Student: The target is colipase-like protein 2 from placental mammals, and the binder is an 81-residue minibinder.

The target sequence is: MATTFALLVGVLLHCWGAHSLHTKNDRDRCFHHSECRSDCCLMDLDVGGAFCAPKGRITMACLPQTKGATNIICPCRIGLTCTSKDQMCPRRCHMI

The starting design is: PPKKIVVDGPIEFFEQNGRRFALVTAPKSLVKDVDLANLEVIVNDPKIKADRLRVRPKKGRPAKILDNGDPDTVNLVLELQ

Structure prediction before any mutation:
């Protein structure tokens, strides 16, 4: 009874998670990029934790997408490249 | 005296909420027992020909170790002065 119900709920939650990819809005709490509509789960170094955030627009600061769960700075939107003039400068999004 | 670690780079600089940071990737073994509040990171980047770059965390703001998805390395984040 309870064990059978818990197994069914567990299976539904796993499947639901896969079908719910990329659904969270900006500023929603996240633990992984795949939860966010933006595909960027951004860590907030001040308050801790991570929140969905938009990818960088032209001139905005950026870094490449991490292979891990969260970014420190979001990557650029499609069509932009994340580069800097010199290693001592932050990278910014530029037109390709 | 601060513990010195040498990494091969690259180093990335960024800002968040008006605060300035450096990001380096370091082997997990190199940072395992390091005092994150009293640390100097020396970046030995072959693209920097003249001088090695040295960074320390802002006093009172220990460096943070963040997972980067690599089994052998971590990201090390230091708030700058």
């Amino acid at each position: 009874m309870a064990t059978t119900f818990a197994l069914l709920v567990g299976v539904l939650l796993h499947c639901w998670g896969a079908h719910s990819l990329h659904t969270k809005n900006d500023r929603d709490r996240c633990f992984h990029h795949s939860e966010c509509r933006s595909d960027c789960c951004l860590m907030d170094l001040d308050v801790g934790g991570a929140f969905c955030a938009p990818k960088g627009r032209i001139t905005m600061a950026c870094l490449p997408q991490t292979k891990g769960a969260t970014n420190i700075i979001c990557p650029c939107r499609i069509g932009l490249t994340c580069t800097s003039k010199d290693q001592m400068c932050p990278r910014r999004c530029h037109m390709i | 005296p601060p513990k010195k670690i040498v990494v091969d780079g690259p180093i990335e600089f960024f800002e968040q909420n008006g605060r300035r940071f450096a990001l380096v990737t370091a082997p997990k073994s190199l940072v395992k027992d390091v005092d994150l509040a009293n640390l100097e990171v020396i970046v030995n980047d072959p693209k920097i020909k003249a001088d090695r770059l040295r960074v320390r965390p802002k006093k009172g703001r220990p460096a943070k170790i963040l997972d980067n998805g690599d089994p052998d390395t971590v990201n090390l984040v230091l708030e700058l002065q």

What is the site like?

Tutor: It is mostly loops. The target offers hydrophobic side chains, including Leu45, Leu63, Ile72, Ile73 and Met88, along with acidic Asp44 and Asp46 and basic Lys67 and Arg91. All the structures and outcomes here are computed predictions, with no experiment behind them. Each mutant is compared with its parent, the best design so far.

Student: In the binder, Glu12 rests against target Leu63 and forms a salt bridge with target Arg91, while Leu53 meets target Met88. What does E12L/L53F do?

Tutor: It scores below the parent. The mutant cannot be placed reliably on the target, so its contacts are unknown. Losing the salt bridge or crowding Met88 could be responsible, but the two substitutions cannot be separated.

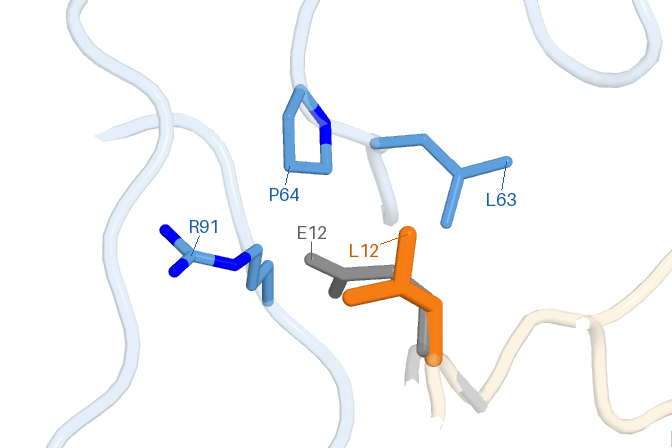
E12L is shown with the old side chain in gray, the new one in orange, and target Leu63, Pro64 and Arg91 in blue. The close-ups each come from a single predicted structure, whose polar contacts are dashed; a bond that most other predictions lack is treated as absent in the text.

Student: Binder Ile48, in a loop, lies against target Gln87. How does I48V fare?

Tutor: It scores about level with the parent and is not kept. The shorter valine only grazes Gln87. That contact may matter little, or small gains elsewhere may offset it.

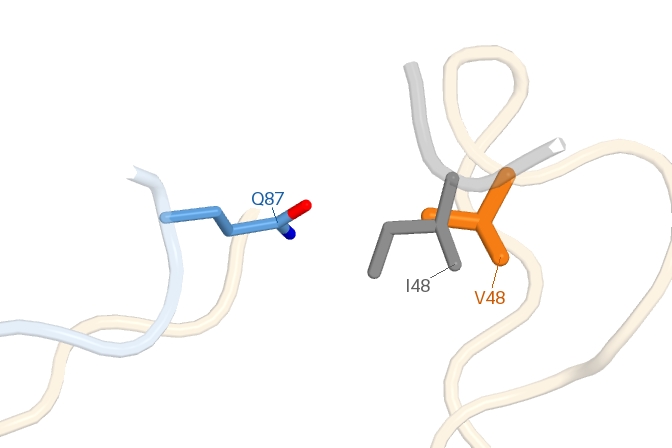
I48V is shown beside target Gln87.

Student: What about L53M alone, at the binder strand position touching target Met88?

Tutor: There is little change, so the parent stays. Methionine still meets Met88, suggesting that either flexible hydrophobic side chain serves. The binder's contacts with target Gln87 disappear at no evident cost.

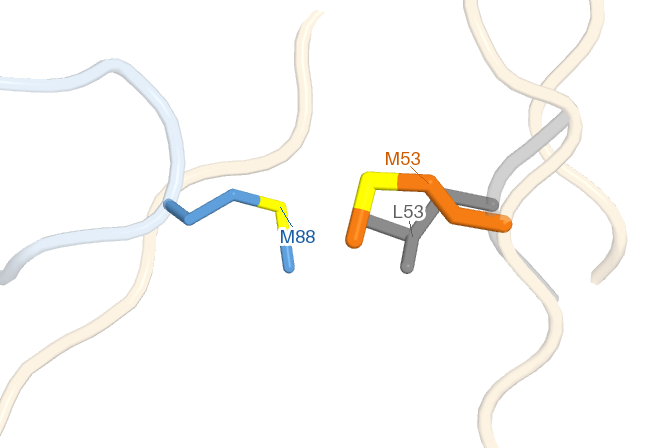
L53M is shown with target Met88.

Student: Binder Phe14 reaches from a strand to target Leu45, Ile72 and Ile73. What happens with F14R?

Tutor: This mutant scores below the parent, and no dependable arrangement of the complex emerges. Probably a charged side chain is a poor replacement for an aromatic ring among those hydrophobic residues.

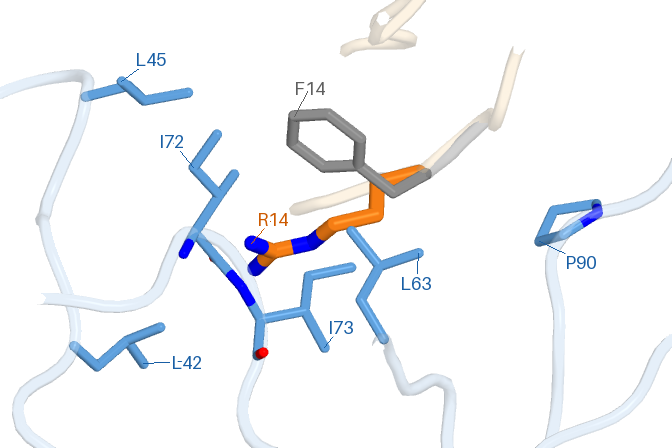
F14R is laid onto the parent's pose, with target Leu42, Leu45, Leu63, Ile72, Ile73 and Pro90.

Student: Binder Lys64, on another strand, just brushes target Leu45. And K64M?

Tutor: The two designs score about the same. Methionine settles against Leu45, but the added hydrophobic contact brings no clear benefit, and lysine stays.

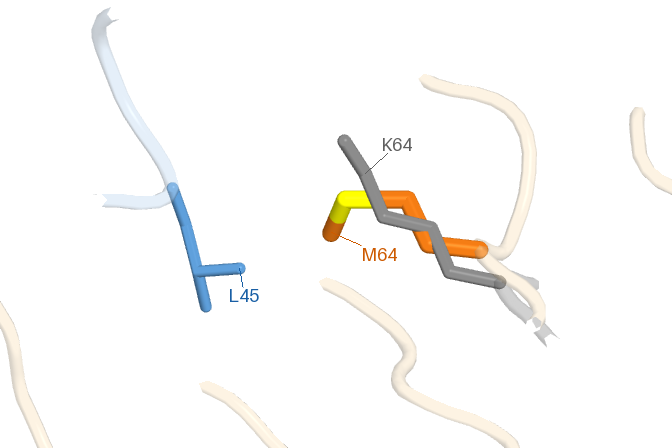
K64M is shown next to target Leu45.

Student: The binder's loop residue Asp45 hydrogen-bonds to target Gln87. What comes of D45K?

Tutor: It roughly ties with the parent and is left behind. Lysine has no lasting contact with the target, so the hydrogen bond appears dispensable.

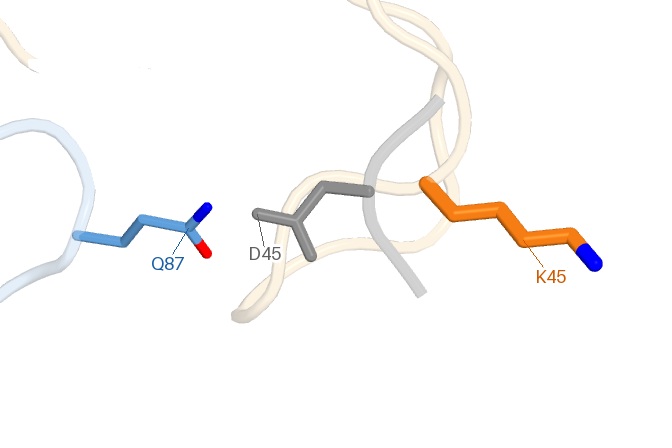
D45K is shown with target Gln87.

Student: On the binder, strand residue Glu15 skims target Ile73, and loop residue Gly69 skims target Lys67 and Gly68. How does E15Q/G69E do?

Tutor: The pair scores below the parent. Gln15 remains marginal, while Glu69 leans on target Lys67, and the backbone hydrogen bond between binder Asn68 and target Gly68 is lost. Glycine may permit a loop shape that supports this bond, although E15Q could also contribute.

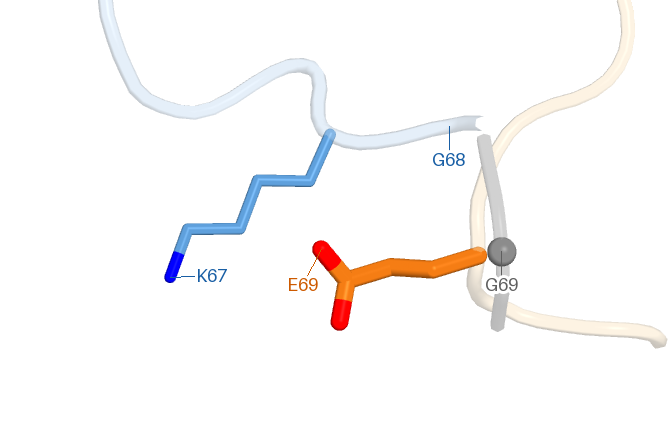
G69E is shown with target Lys67 and Gly68.

Student: G69H/V77Y changes that same glycine and binder Val77, a strand residue in faint contact with target Leu45 and Ile72. What is the result?

Tutor: It scores below the parent. His69 lies against target Lys67 and Gly68, and Tyr77 against Leu45 and Ile72. However, binder Asn68 again loses its backbone bond, and binder Phe14 and Phe21 lose touch with Leu45. The larger residues may disturb the existing fit, though neither can be blamed alone.

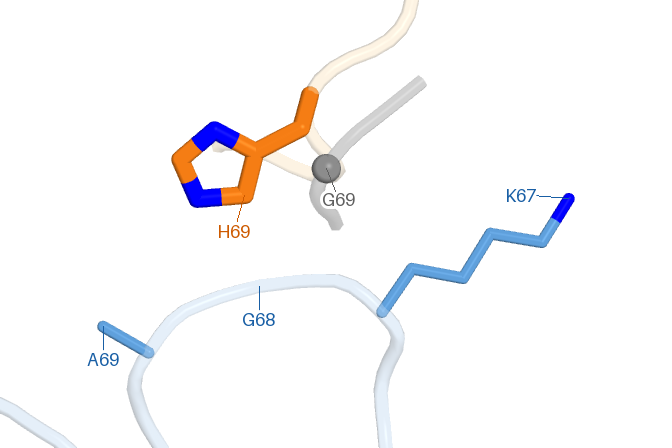
G69H is shown with target Lys67, Gly68 and Ala69.

Student: Binder Phe13 sits on a strand, against target Met88. What does F13D give?

Tutor: A design that scores below the parent. Aspartate only grazes target Leu63, and binder Leu53 also comes away from Met88, while the contacts with target Gln87 go too. A short, charged side chain probably cannot cover methionine as the ring does.

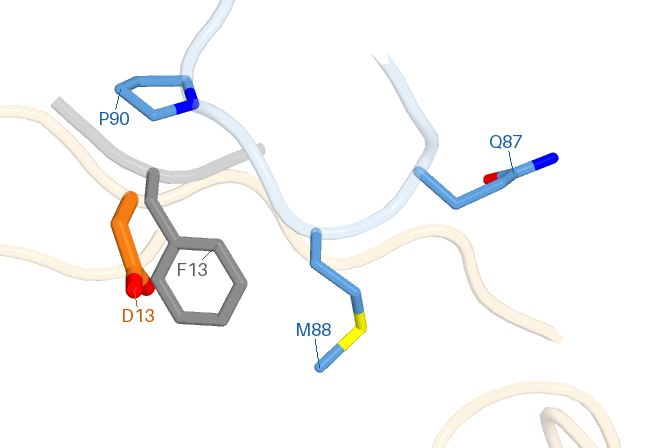
F13D is shown with target Gln87, Met88 and Pro90.

Student: Returning to binder Asp45 and its hydrogen bond to target Gln87, what about D45N?

Tutor: It scores on a par with the parent, which remains the starting design. Asparagine hardly reaches Gln87. As with lysine here, losing the bond seems to cost little.

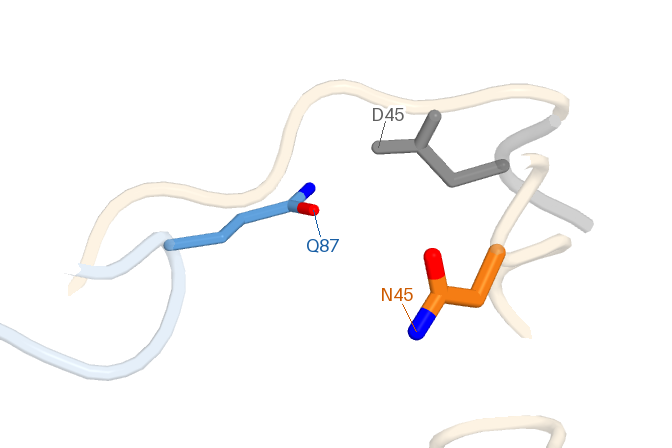
D45N is shown beside target Gln87.

Student: Binder Asn17, in a loop, hydrogen-bonds to target Asp46. How does N17R compare?

Tutor: It scores above the parent and takes its place. Arginine forms a salt bridge with Asp46. Its long, positively charged side chain probably suits this acidic part of the target better than a neutral amide does.

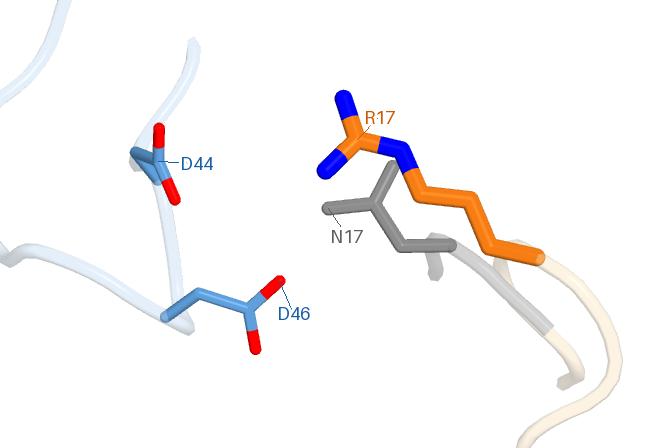
N17R is shown with target Asp44 and Asp46.

Student: In this parent, the binder's strand residue Gln16 hydrogen-bonds to the backbone of target Ile72, and binder Ile48 touches target Gln87. What happens with Q16W/I48V?

Tutor: The mutant scores above the parent, and both substitutions carry forward. Trp16 lies across target Asp44, Leu45 and Asp46, and binder Arg17 gains a salt bridge to Asp44. Val48 only brushes target Gln87 and Met88. Since I48V alone makes little difference in the starting design, the broad tryptophan ring is the likelier source of the gain.

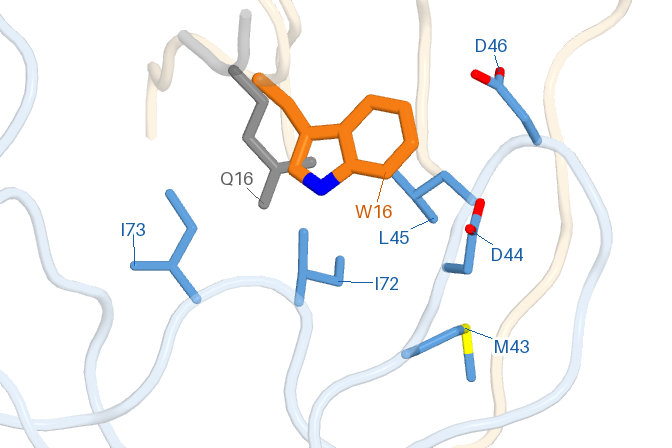
Q16W is shown with target Met43, Asp44, Leu45, Asp46, Ile72 and Ile73.

Student: Binder Phe21, on a strand, rests on target Leu45. What does F21M do?

Tutor: It scores above the parent and becomes the new one. Methionine makes only slight contact with Leu45, and binder Phe14 loses its own contact with that residue. The contacts do not explain this improvement.

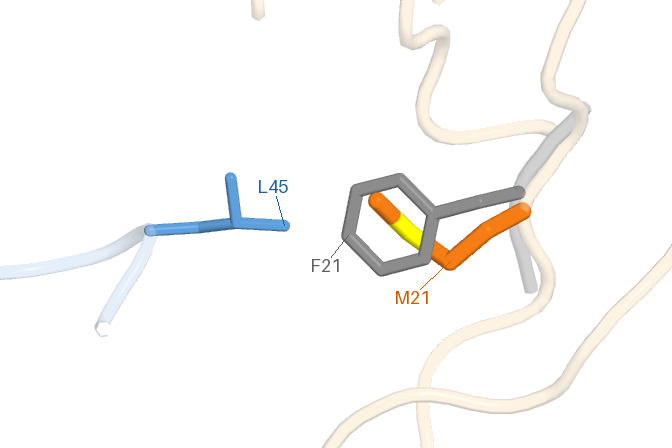
F21M is shown next to target Leu45.

Student: Binder Leu30 is in a loop and has no consistent contact with the target. And L30A?

Tutor: The outcome is essentially unchanged, so leucine stays. Alanine makes no consistent contact either, as expected away from the interface, although binder Leu23 now meets target Ile72.

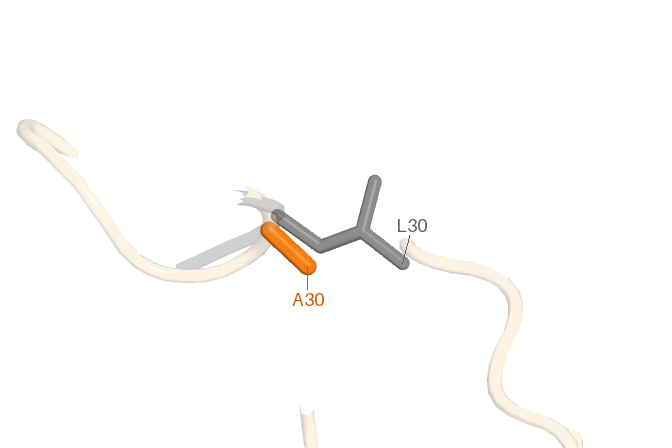
L30A is shown, with no target residue near enough to draw.

Student: The binder's strand residue Leu66 touches target Met43 and Ile72. How does L66W fare?

Tutor: It scores below the parent. Yet tryptophan keeps both contacts, adds target Leu45 and Thr70, and hydrogen-bonds to Thr70. Its bulk might strain the fit, but the contacts themselves offer no explanation.

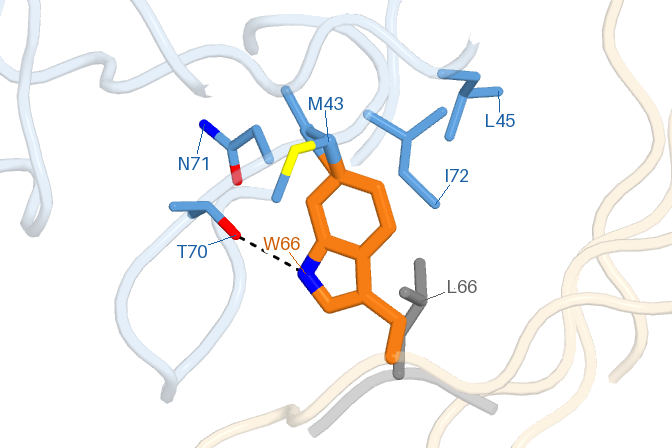
L66W is shown with target Met43, Leu45, Thr70, Asn71 and Ile72.

Student: What about W16K, where the binder's tryptophan covers target Asp44, Leu45 and Asp46?

Tutor: Lysine scores below tryptophan. It hydrogen-bonds to the backbone of target Met43 and Ile72, much as the original glutamine does, and forms no salt bridge with the aspartates. This suggests that covering the surface matters more here than backbone bonds or positive charge.

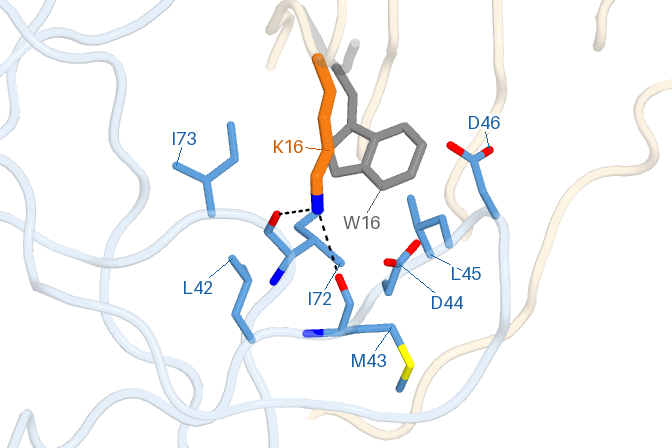
W16K is shown with target Leu42 through Asp46, Ile72 and Ile73.

Student: Binder Phe13 contacts target Met88, and binder Arg17 pairs with target Asp44 and Asp46. What does F13Y/R17M give?

Tutor: It scores below the parent. Tyrosine keeps the Met88 contact, whereas Met17 has no stable hold on the target. The lost salt bridges are the likelier cause, though an effect of the tyrosine hydroxyl cannot be excluded.

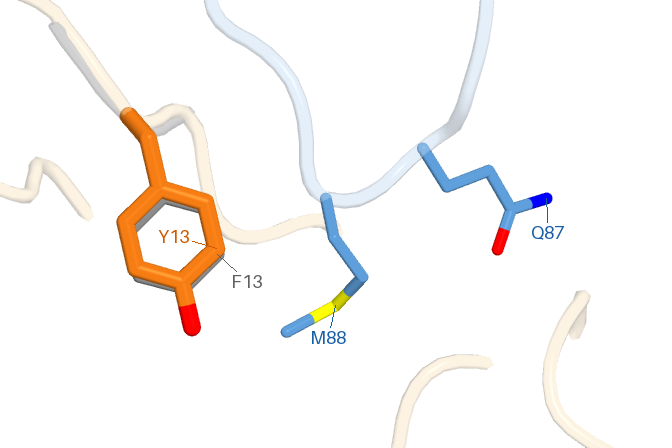
F13Y is shown with target Gln87 and Met88.

Student: Which design is best overall?

Tutor: The one carrying Q16W/N17R/F21M/I48V. It scores far above the starting design, and its interface is predicted with confidence.

Its sequence is: PPKKIVVDGPIEFFEWRGRRMALVTAPKSLVKDVDLANLEVIVNDPKVKADRLRVRPKKGRPAKILDNGDPDTVNLVLELQ

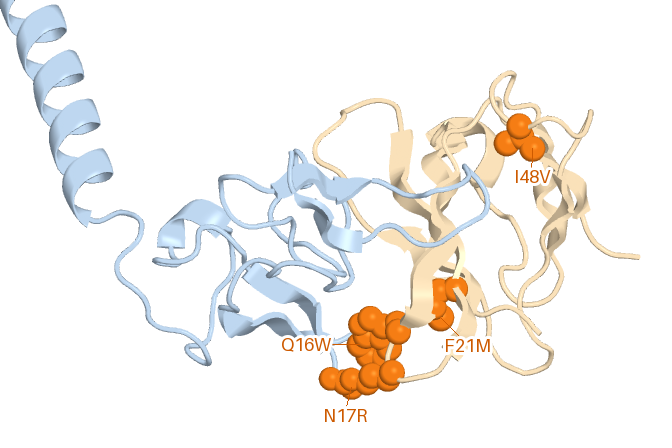
The whole final complex is shown with the target in pale blue, the binder in pale orange, and the side chains that differ from the start as orange spheres.

Student: So what does this target want from a binder?

Tutor: The predictions favor aromatic coverage with complementary charges beside it. Binder Phe13 covers target Met88, Phe14 meets target Leu63, Ile72 and Ile73, and Trp16 spans target Asp44 to Asp46. Binder Arg17 pairs with both of those aspartates, Arg19 also pairs with Asp46, and Glu12 answers target Arg91. Medium-sized hydrophobic residues suit binder positions 53 and 66, and methionine is preferred to phenylalanine at 21, for unclear reasons. Binder positions 30, 45, 48 and 64 tolerate the substitutions tried.

The predictions argue against aspartate at binder position 13, arginine at 14, lysine at 16 and tryptophan at 66. Less firmly, because the evidence comes from paired substitutions, they favor keeping the salt bridge of binder Glu12, and keeping binder Gly69 beside the backbone bond to target Gly68. Avoid adding bulk merely to touch more of the target, since extra contacts do not reliably improve predicted binding.